The binder covered a patch formed by one face of a helix, the short loop after it and the neighboring strands, a mixture of charged, polar and nonpolar side chains. This surface belonged to the UPF0145 protein CL443_05510 from Actinomycetota, and the binder was an antibody Fv. All structures and binding outcomes described here were computed rather than measured.

Target sequence: MELFTIDNISGTPIGLVTGSTIKTKDIVKDIGAGLKGLVGGKLGSYEKLMEEARSEAIEKMISQAEAVGANAIVGVRFESTEVAAGAAEILAYGTAVKR

Starting design: VH: QVQLQQSGAELVKPGASVKLSCKASGYTFTDYTIYWVKQRPGQGLEWIGEIIPKYILANFNEKFKSKATLTVDKSSSTAYMQLSSLTSEDSAVYYCTRRGPSDYWGQGTLVTVSA VL: DIQMTQSPASLSVSVGETVTITCRASENIGFFLAWYQQKQGKSPQLLVYAASYLEDGVPSRFSGSGSGTQYSLKINSLQSEDFGSYYCQHRNVGTNTFGGGTKLEIK

The two are predicted to dock like this:
Amino acid sequence: MELFTIDNISGTPIGLVTGSTIKTKDIVKDIGAGLKGLVGGKLGSYEKLMEEARSEAIEKMISQAEAVGANAIVGVRFESTEVAAGAAEILAYGTAVKR
Amino acid sequence: QVQLQQSGAELVKPGASVKLSCKASGYTFTDYTIYWVKQRPGQGLEWIGEIIPKYILANFNEKFKSKATLTVDKSSSTAYMQLSSLTSEDSAVYYCTRRGPSDYWGQGTLVTVSA
Amino acid sequence: DIQMTQSPASLSVSVGETVTITCRASENIGFFLAWYQQKQGKSPQLLVYAASYLEDGVPSRFSGSGSGTQYSLKINSLQSEDFGSYYCQHRNVGTNTFGGGTKLEIK
């Protein structure tokens, strides 16, 4: 599966494909405690969590494109949205193309 | 040319297990999901489960999740399906197929469960 | 679990007739639908992907349509080689559910 941030390539445009994941980290429960909540290990845990979320979102988007017979995705974008207190969605999306 | 070559027919006893193989060639094995399909004589198609070889990640039709186990050998580009606790209801042709931009199916493996 | 309800279960038709086979999904599946043909003793063959696109080499007398929960495969001017079984399939991440099938018999 070839991924492109450009909006168009040669081929049959199949349609929108998406992949998302929701990740939670209990960081908001540290509010007001005066904690060492910014210790390097805790920040590294956040970084790893976000890397995993991006990879999961991409993999789901790729699997959806595969399911509809695509071999490329164009206009690939990421969005991050808070869906509830302490929970974020990472969304990957693009247009599936059969080249 | 993409090909999925399935193992030969199996005659097995009730209660036994069988392991079917699906050897892929002509493409990068880890790039595409393989799924398995059951077809009893004179009956329709029923999907069993899928495996994503890159991650060795399997998903199953709920009906088959206690019946079937899916594995891969990346070095030989081969997918496997093991069927356990065989009964006469498991007598069928089993297909492997590659999900992707084009349709590729194995030739099918006949499994006959007979006392 | 998404269910795919296919109708009719069988048809007996003459060469030259127009046939429509329908498939209903238990929920909105968008364009994540395929159609297959299976001739007796053979592996299934893809006809339509993404609800409406013809696979390469499929005759233009075949067409797929529909969206949401309702889908159709149409065969215009049926030919003798079109006899066999037809299946819709919902294809998405983690699922590959087939409809019950339609057996197409030539009168």

Numbering runs sequentially along each chain and follows no antibody scheme. Binder residues are marked VH or VL, and unmarked residues are the target's. In the starting model, VH faced Glu59 and Glu66 on the helix and reached Asn71 and Lys98, while VL covered the end of the helix and the strand from Thr12 to Gly15. Each variant was built on the best design so far, called the template, and compared with it.

The first variant, VH Pro101→Glu, came out behind in the prediction. This CDR-H3 proline had rested against Asn71 and made a backbone hydrogen bond to Lys98. The variant could not be placed reliably on the target, so its contacts were unknown. Losing the rigid ring may have loosened the loop. The starting design remained the template.

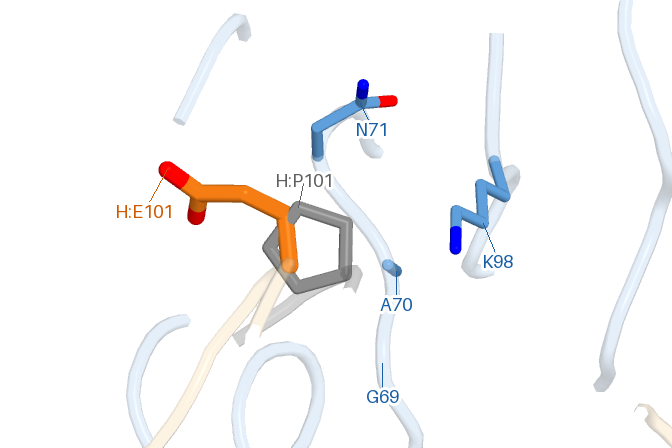
VH Pro101→Glu near target Asn71 and Lys98, with the old side chain in gray, the new one in orange and target residues in blue. In every panel, a dashed line is a polar contact in that particular model; the text goes by what most predictions agree on, which may be fewer bonds.

VH Tyr55→Met together with VL Asn92→Asp was computed to be favorable. In CDR-H2, the methionine still lay against Glu59 but lacked the tyrosine's hydrogen bond to it. In CDR-L3, the asparagine had only grazed Gln64 and Ala67, whereas the aspartate formed a hydrogen bond with Gln64. This variant alone could not show which change mattered. Both were carried into the new template.

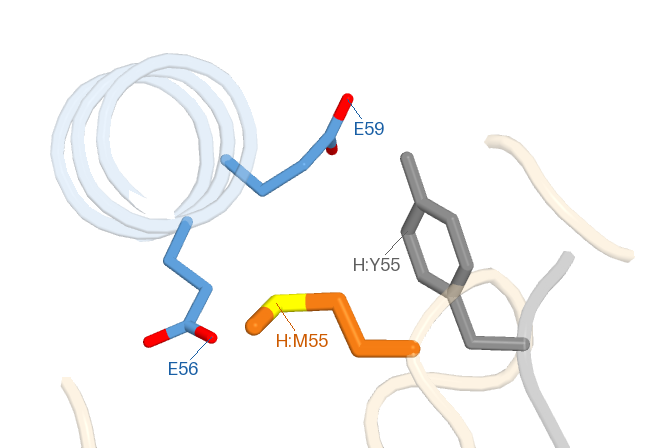
VH Tyr55→Met beside target Glu56 and Glu59.

The reversal VL Asp92→Asn was predicted to be neutral. Here asparagine also hydrogen-bonded to Gln64, whose amide can pair with either side chain. The negative charge therefore seemed dispensable, and the preceding gain probably came mainly from VH Met55. The template kept the aspartate.

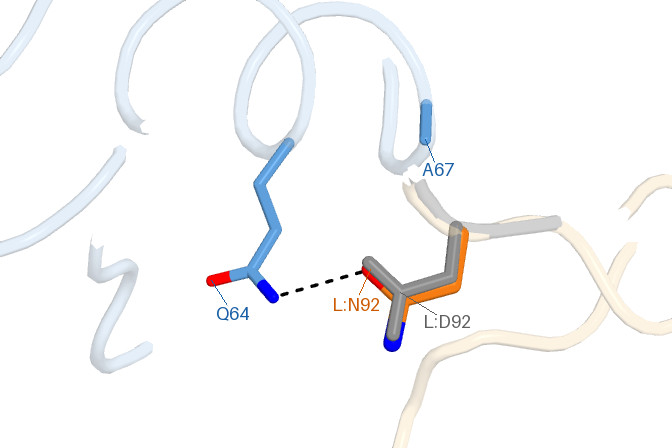
VL Asp92→Asn beside target Gln64 and Ala67.

VL Arg91→Trp was predicted to be severely damaging. The CDR-L3 arginine had lain against Ala67 and hydrogen-bonded to its backbone, and no dependable binding geometry emerged with tryptophan. Carbonyls at the end of a helix are often free to accept hydrogen bonds, and a flexible, positive side chain plausibly suited that site better than a rigid ring. The substitution was dropped.

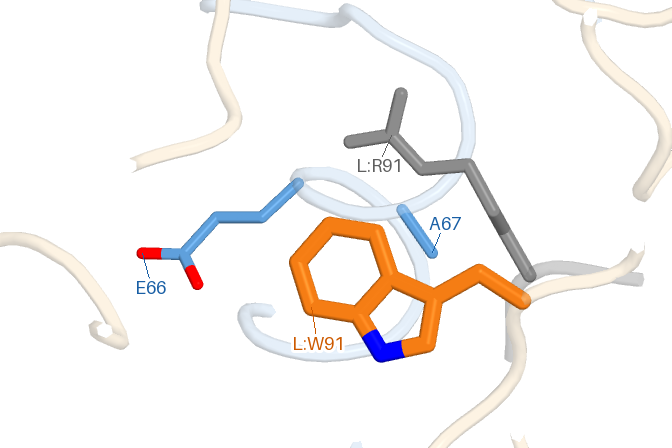
VL Arg91→Trp next to target Glu66 and Ala67.

The pair VH Thr33→Arg and VL Phe32→Asn came out far behind in the prediction. The threonine had held Glu66 through backbone and side-chain hydrogen bonds, and the phenylalanine had covered Gln64 and Val68. With no trustworthy model of the new complex, the loss could not be traced to either position, and the template stood.

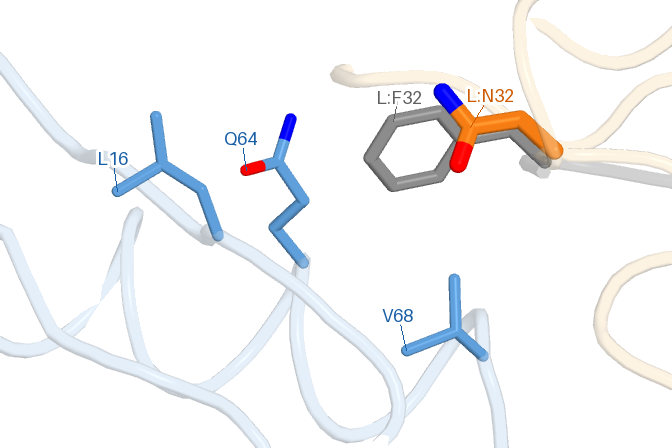
VL Phe32→Asn, overlaid on the template's pose, with target Leu16, Gln64 and Val68.

On its own, VH Thr33→Arg was inferior by the score, though less so than the pair. The arginine touched and hydrogen-bonded to Ser63 instead of Glu66, and VH Lys54 lost its packing and salt bridge with Glu59. One new bond apparently did not repay those losses. The comparison also suggested that VL Phe32→Asn had added harm, perhaps by removing the nonpolar cover over Val68. The threonine stayed.

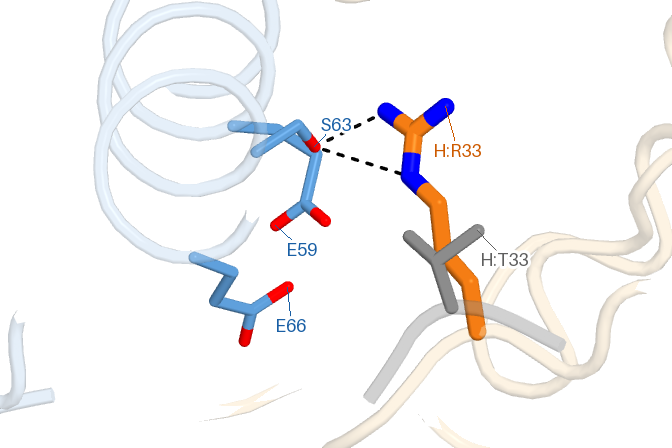
VH Thr33→Arg among target Glu59, Ser63 and Glu66.

VH Leu57→Trp came out ahead in the prediction. The CDR-H2 leucine had made no lasting contact with the target, but the tryptophan lay across Glu56, Glu59 and Lys60. Glutamate and lysine are charged only at their tips, and their hydrocarbon stems probably offered a surface that the broad indole could reach. The tryptophan joined the template.

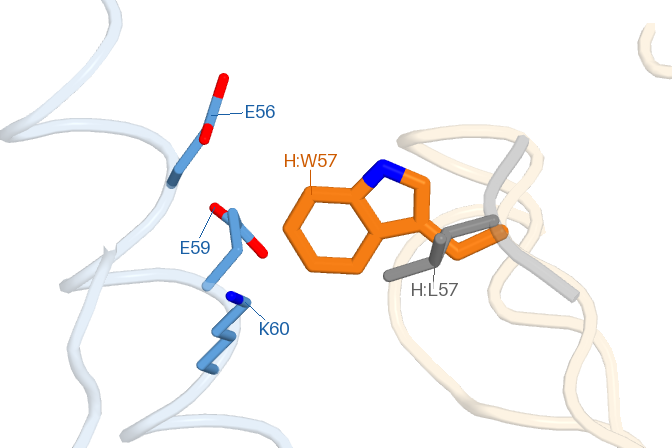
VH Leu57→Trp with target Glu56, Glu59 and Lys60.

In the same loop, VH Ile52→Arg was predicted to be beneficial. Where isoleucine had only brushed Ser63, arginine lay along Glu59 and Ser63 and formed salt bridges with both Glu59 and Glu66. Further contacts appeared between VH Tyr32 and Glu66, VH Met55 and Glu56, and VL Tyr49 and Gly69. In exchange, Glu66 lost its hydrogen bonds with VH Thr33 and its packing against VH Arg99. A positive charge between two carboxylates two helical turns apart seemed to outweigh that cost, and this variant became the template.

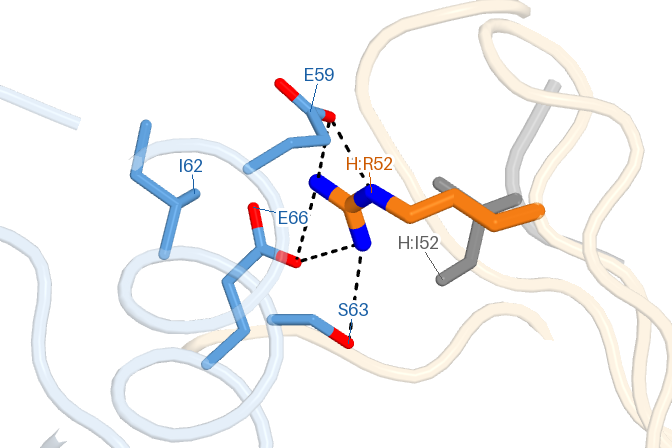
VH Ile52→Arg alongside target Glu59, Ile62, Ser63 and Glu66.

Combining VH Asp31→Gln with VL Asp92→Glu was computed to be unfavorable. The VH residue barely reached Glu66 before or after, and the longer VL side chain retained the hydrogen bond to Gln64. The contacts did not explain the decline, and neither substitution was kept.

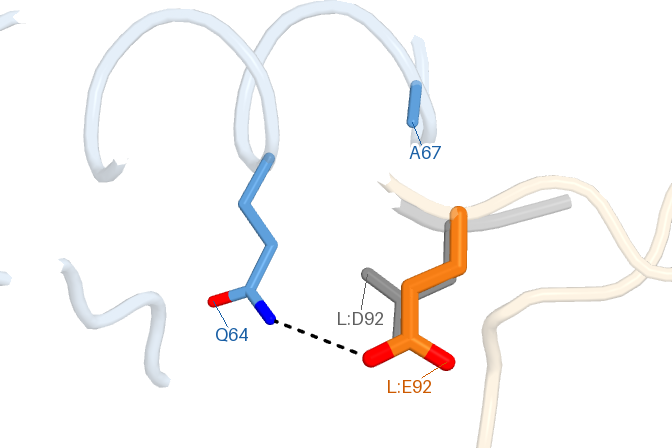
VL Asp92→Glu near target Gln64 and Ala67.

VH Tyr32→His with VL Tyr49→Val was predicted to be tolerated, with no clear gain. The histidine stayed against Glu66 and added a hydrogen bond to it. The valine, at a framework position, touched Val68 in place of Ile14 and Gly69. Meanwhile VL Tyr53 gained contact with Ile14, and VL Asp56 formed a salt bridge with Lys98. Gains and losses may have balanced, and the template was unchanged.

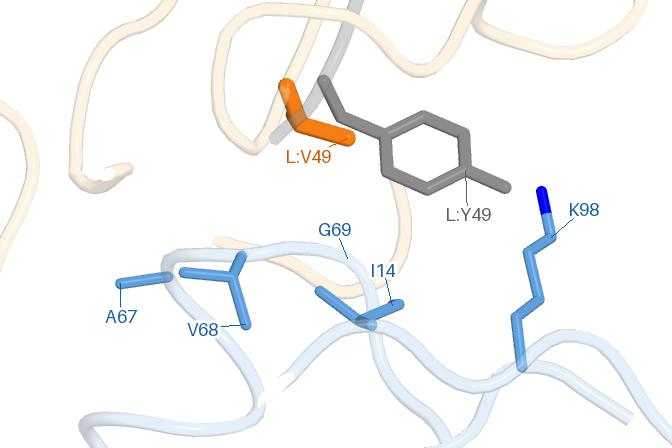
VL Tyr49→Val among target Ile14, Val68, Gly69 and Lys98.

VL Ala50→Leu was predicted to be strongly deleterious. The CDR-L2 alanine had made only glancing contact with Ile14 and Val68, and the variant gave no reliable bound structure. Although leucine matched those neighbors chemically, there was probably no room for it, since light contact need not mean an empty pocket. Alanine was retained.

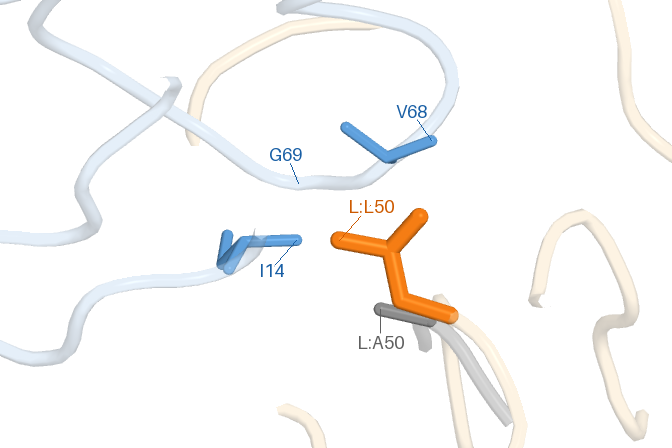
VL Ala50→Leu, overlaid on the template's pose, with target Ile14, Val68 and Gly69.

Taken alone, VH Tyr32→His came out level in the prediction. Histidine again added a hydrogen bond to the tyrosine's packing against Glu66. That glutamate also regained its hydrogen bonds with VH Thr33 and a salt bridge with VH Arg99, while VH Lys54 lost its packing against Glu59. The extra polar bonds brought no net benefit, perhaps because they replaced bonds to water. The result also implied that VL Tyr49→Val had been roughly neutral. The template kept its tyrosine.

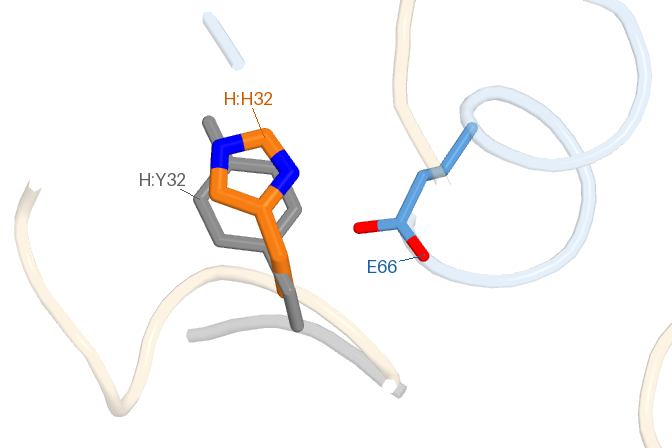
VH Tyr32→His beside target Glu66.

VL Phe31→Tyr was predicted to be neutral. Both rings covered Ile14, Gly15 and Val68 from CDR-L1, and tyrosine added a hydrogen bond to the backbone of Leu16. The shared aromatic ring appeared to supply what mattered, and phenylalanine stayed.

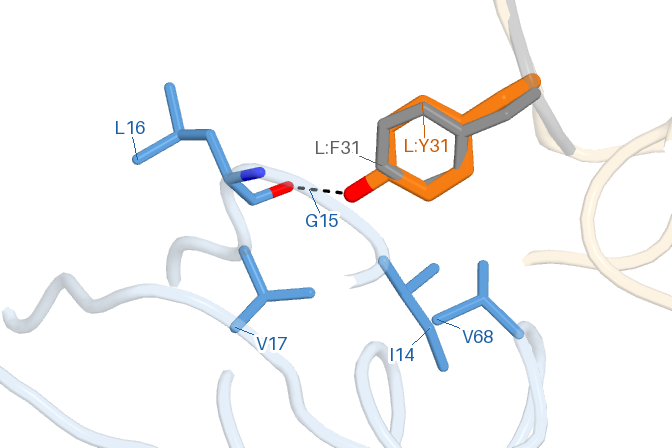
VL Phe31→Tyr with target Ile14, Gly15, Leu16 and Val68.

The variant carrying VH Thr33→Tyr and VH Pro101→Leu was far inferior by the score. Tyrosine pressed against Ser63, which the threonine now scarcely reached. Leucine kept the proline's contact with Asn71 but exchanged Glu66 and Ala70 for Lys98. VH Arg52 also lost its packing against Glu59 and Ser63, and VH Arg99 its hydrogen bond to Ser63. The tyrosine may have crowded the arginines, or the leucine may have reshaped CDR-H3. The two effects were not separated, and both substitutions were discarded.

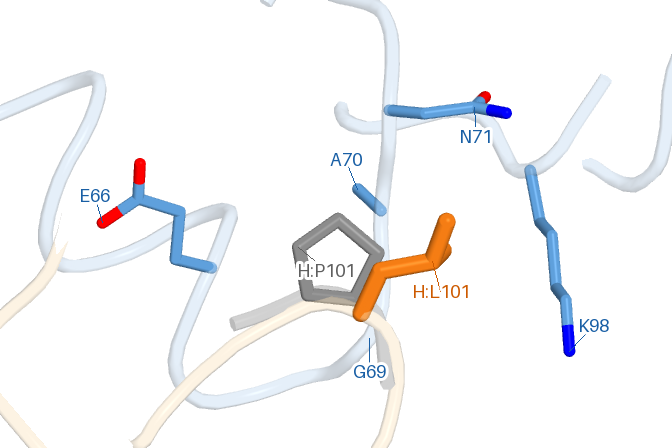
VH Pro101→Leu near target Glu66, Ala70, Asn71 and Lys98.

VL Tyr53→Arg plus VL Arg91→Tyr was computed to be highly unfavorable. The new arginine preserved the contact with Thr12 and the hydrogen bond to the Pro13 backbone, and it also reached Ile14, while VL Tyr49 gained contact with Val68. The new tyrosine still met Ala67 but made no hydrogen bond to its backbone. That loss was the likelier cause, given the earlier tryptophan result, although neither substitution was tested alone. Neither was adopted.

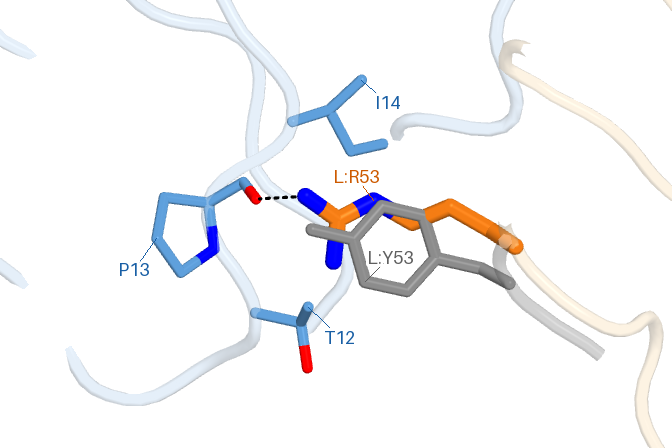
VL Tyr53→Arg beside target Thr12, Pro13 and Ile14.

The best design overall carried VH Ile52→Arg, VH Tyr55→Met, VH Leu57→Trp and VL Asn92→Asp. It came out far ahead of the starting design in the prediction, and its interface was modelled with confidence.

Final design: VH: QVQLQQSGAELVKPGASVKLSCKASGYTFTDYTIYWVKQRPGQGLEWIGEIRPKMIWANFNEKFKSKATLTVDKSSSTAYMQLSSLTSEDSAVYYCTRRGPSDYWGQGTLVTVSA VL: DIQMTQSPASLSVSVGETVTITCRASENIGFFLAWYQQKQGKSPQLLVYAASYLEDGVPSRFSGSGSGTQYSLKINSLQSEDFGSYYCQHRDVGTNTFGGGTKLEIK

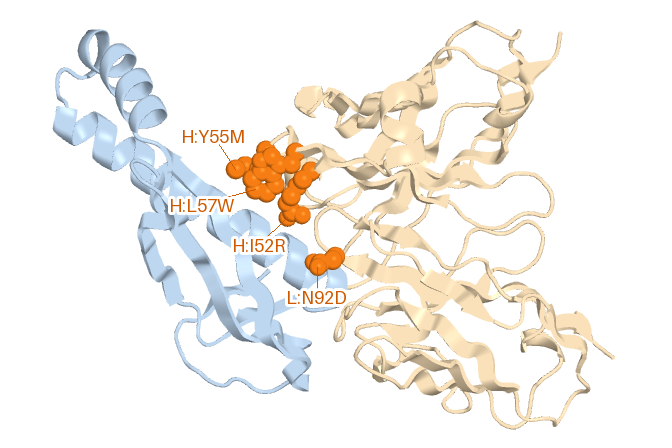
The whole final complex, with the target in pale blue, the binder in pale orange and the side chains that differ from the start as orange spheres.

Along this target's acidic helix, the predictions favored positive charge and broad packing from CDR-H2: VH Arg52 bridging Glu59 and Glu66, VH Lys54 paired with Glu59, and VH Met55 and VH Trp57 lying against the charged side chains around Glu56. Toward the end of the helix, they favored keeping VH Pro101, the hydrogen bond from VL Arg91 to the Ala67 backbone, and aromatic rings at VL positions 31 and 32 around Val68. Some freedom remained, with Tyr or His accepted at VH position 32, Phe or Tyr at VL position 31, and Asp or Asn at VL position 92, but added hydrogen bonds alone did not ensure a predicted gain. The predictions argued against bulky side chains in place of VH Thr33 or VL Ala50, and against aromatic replacements for VL Arg91.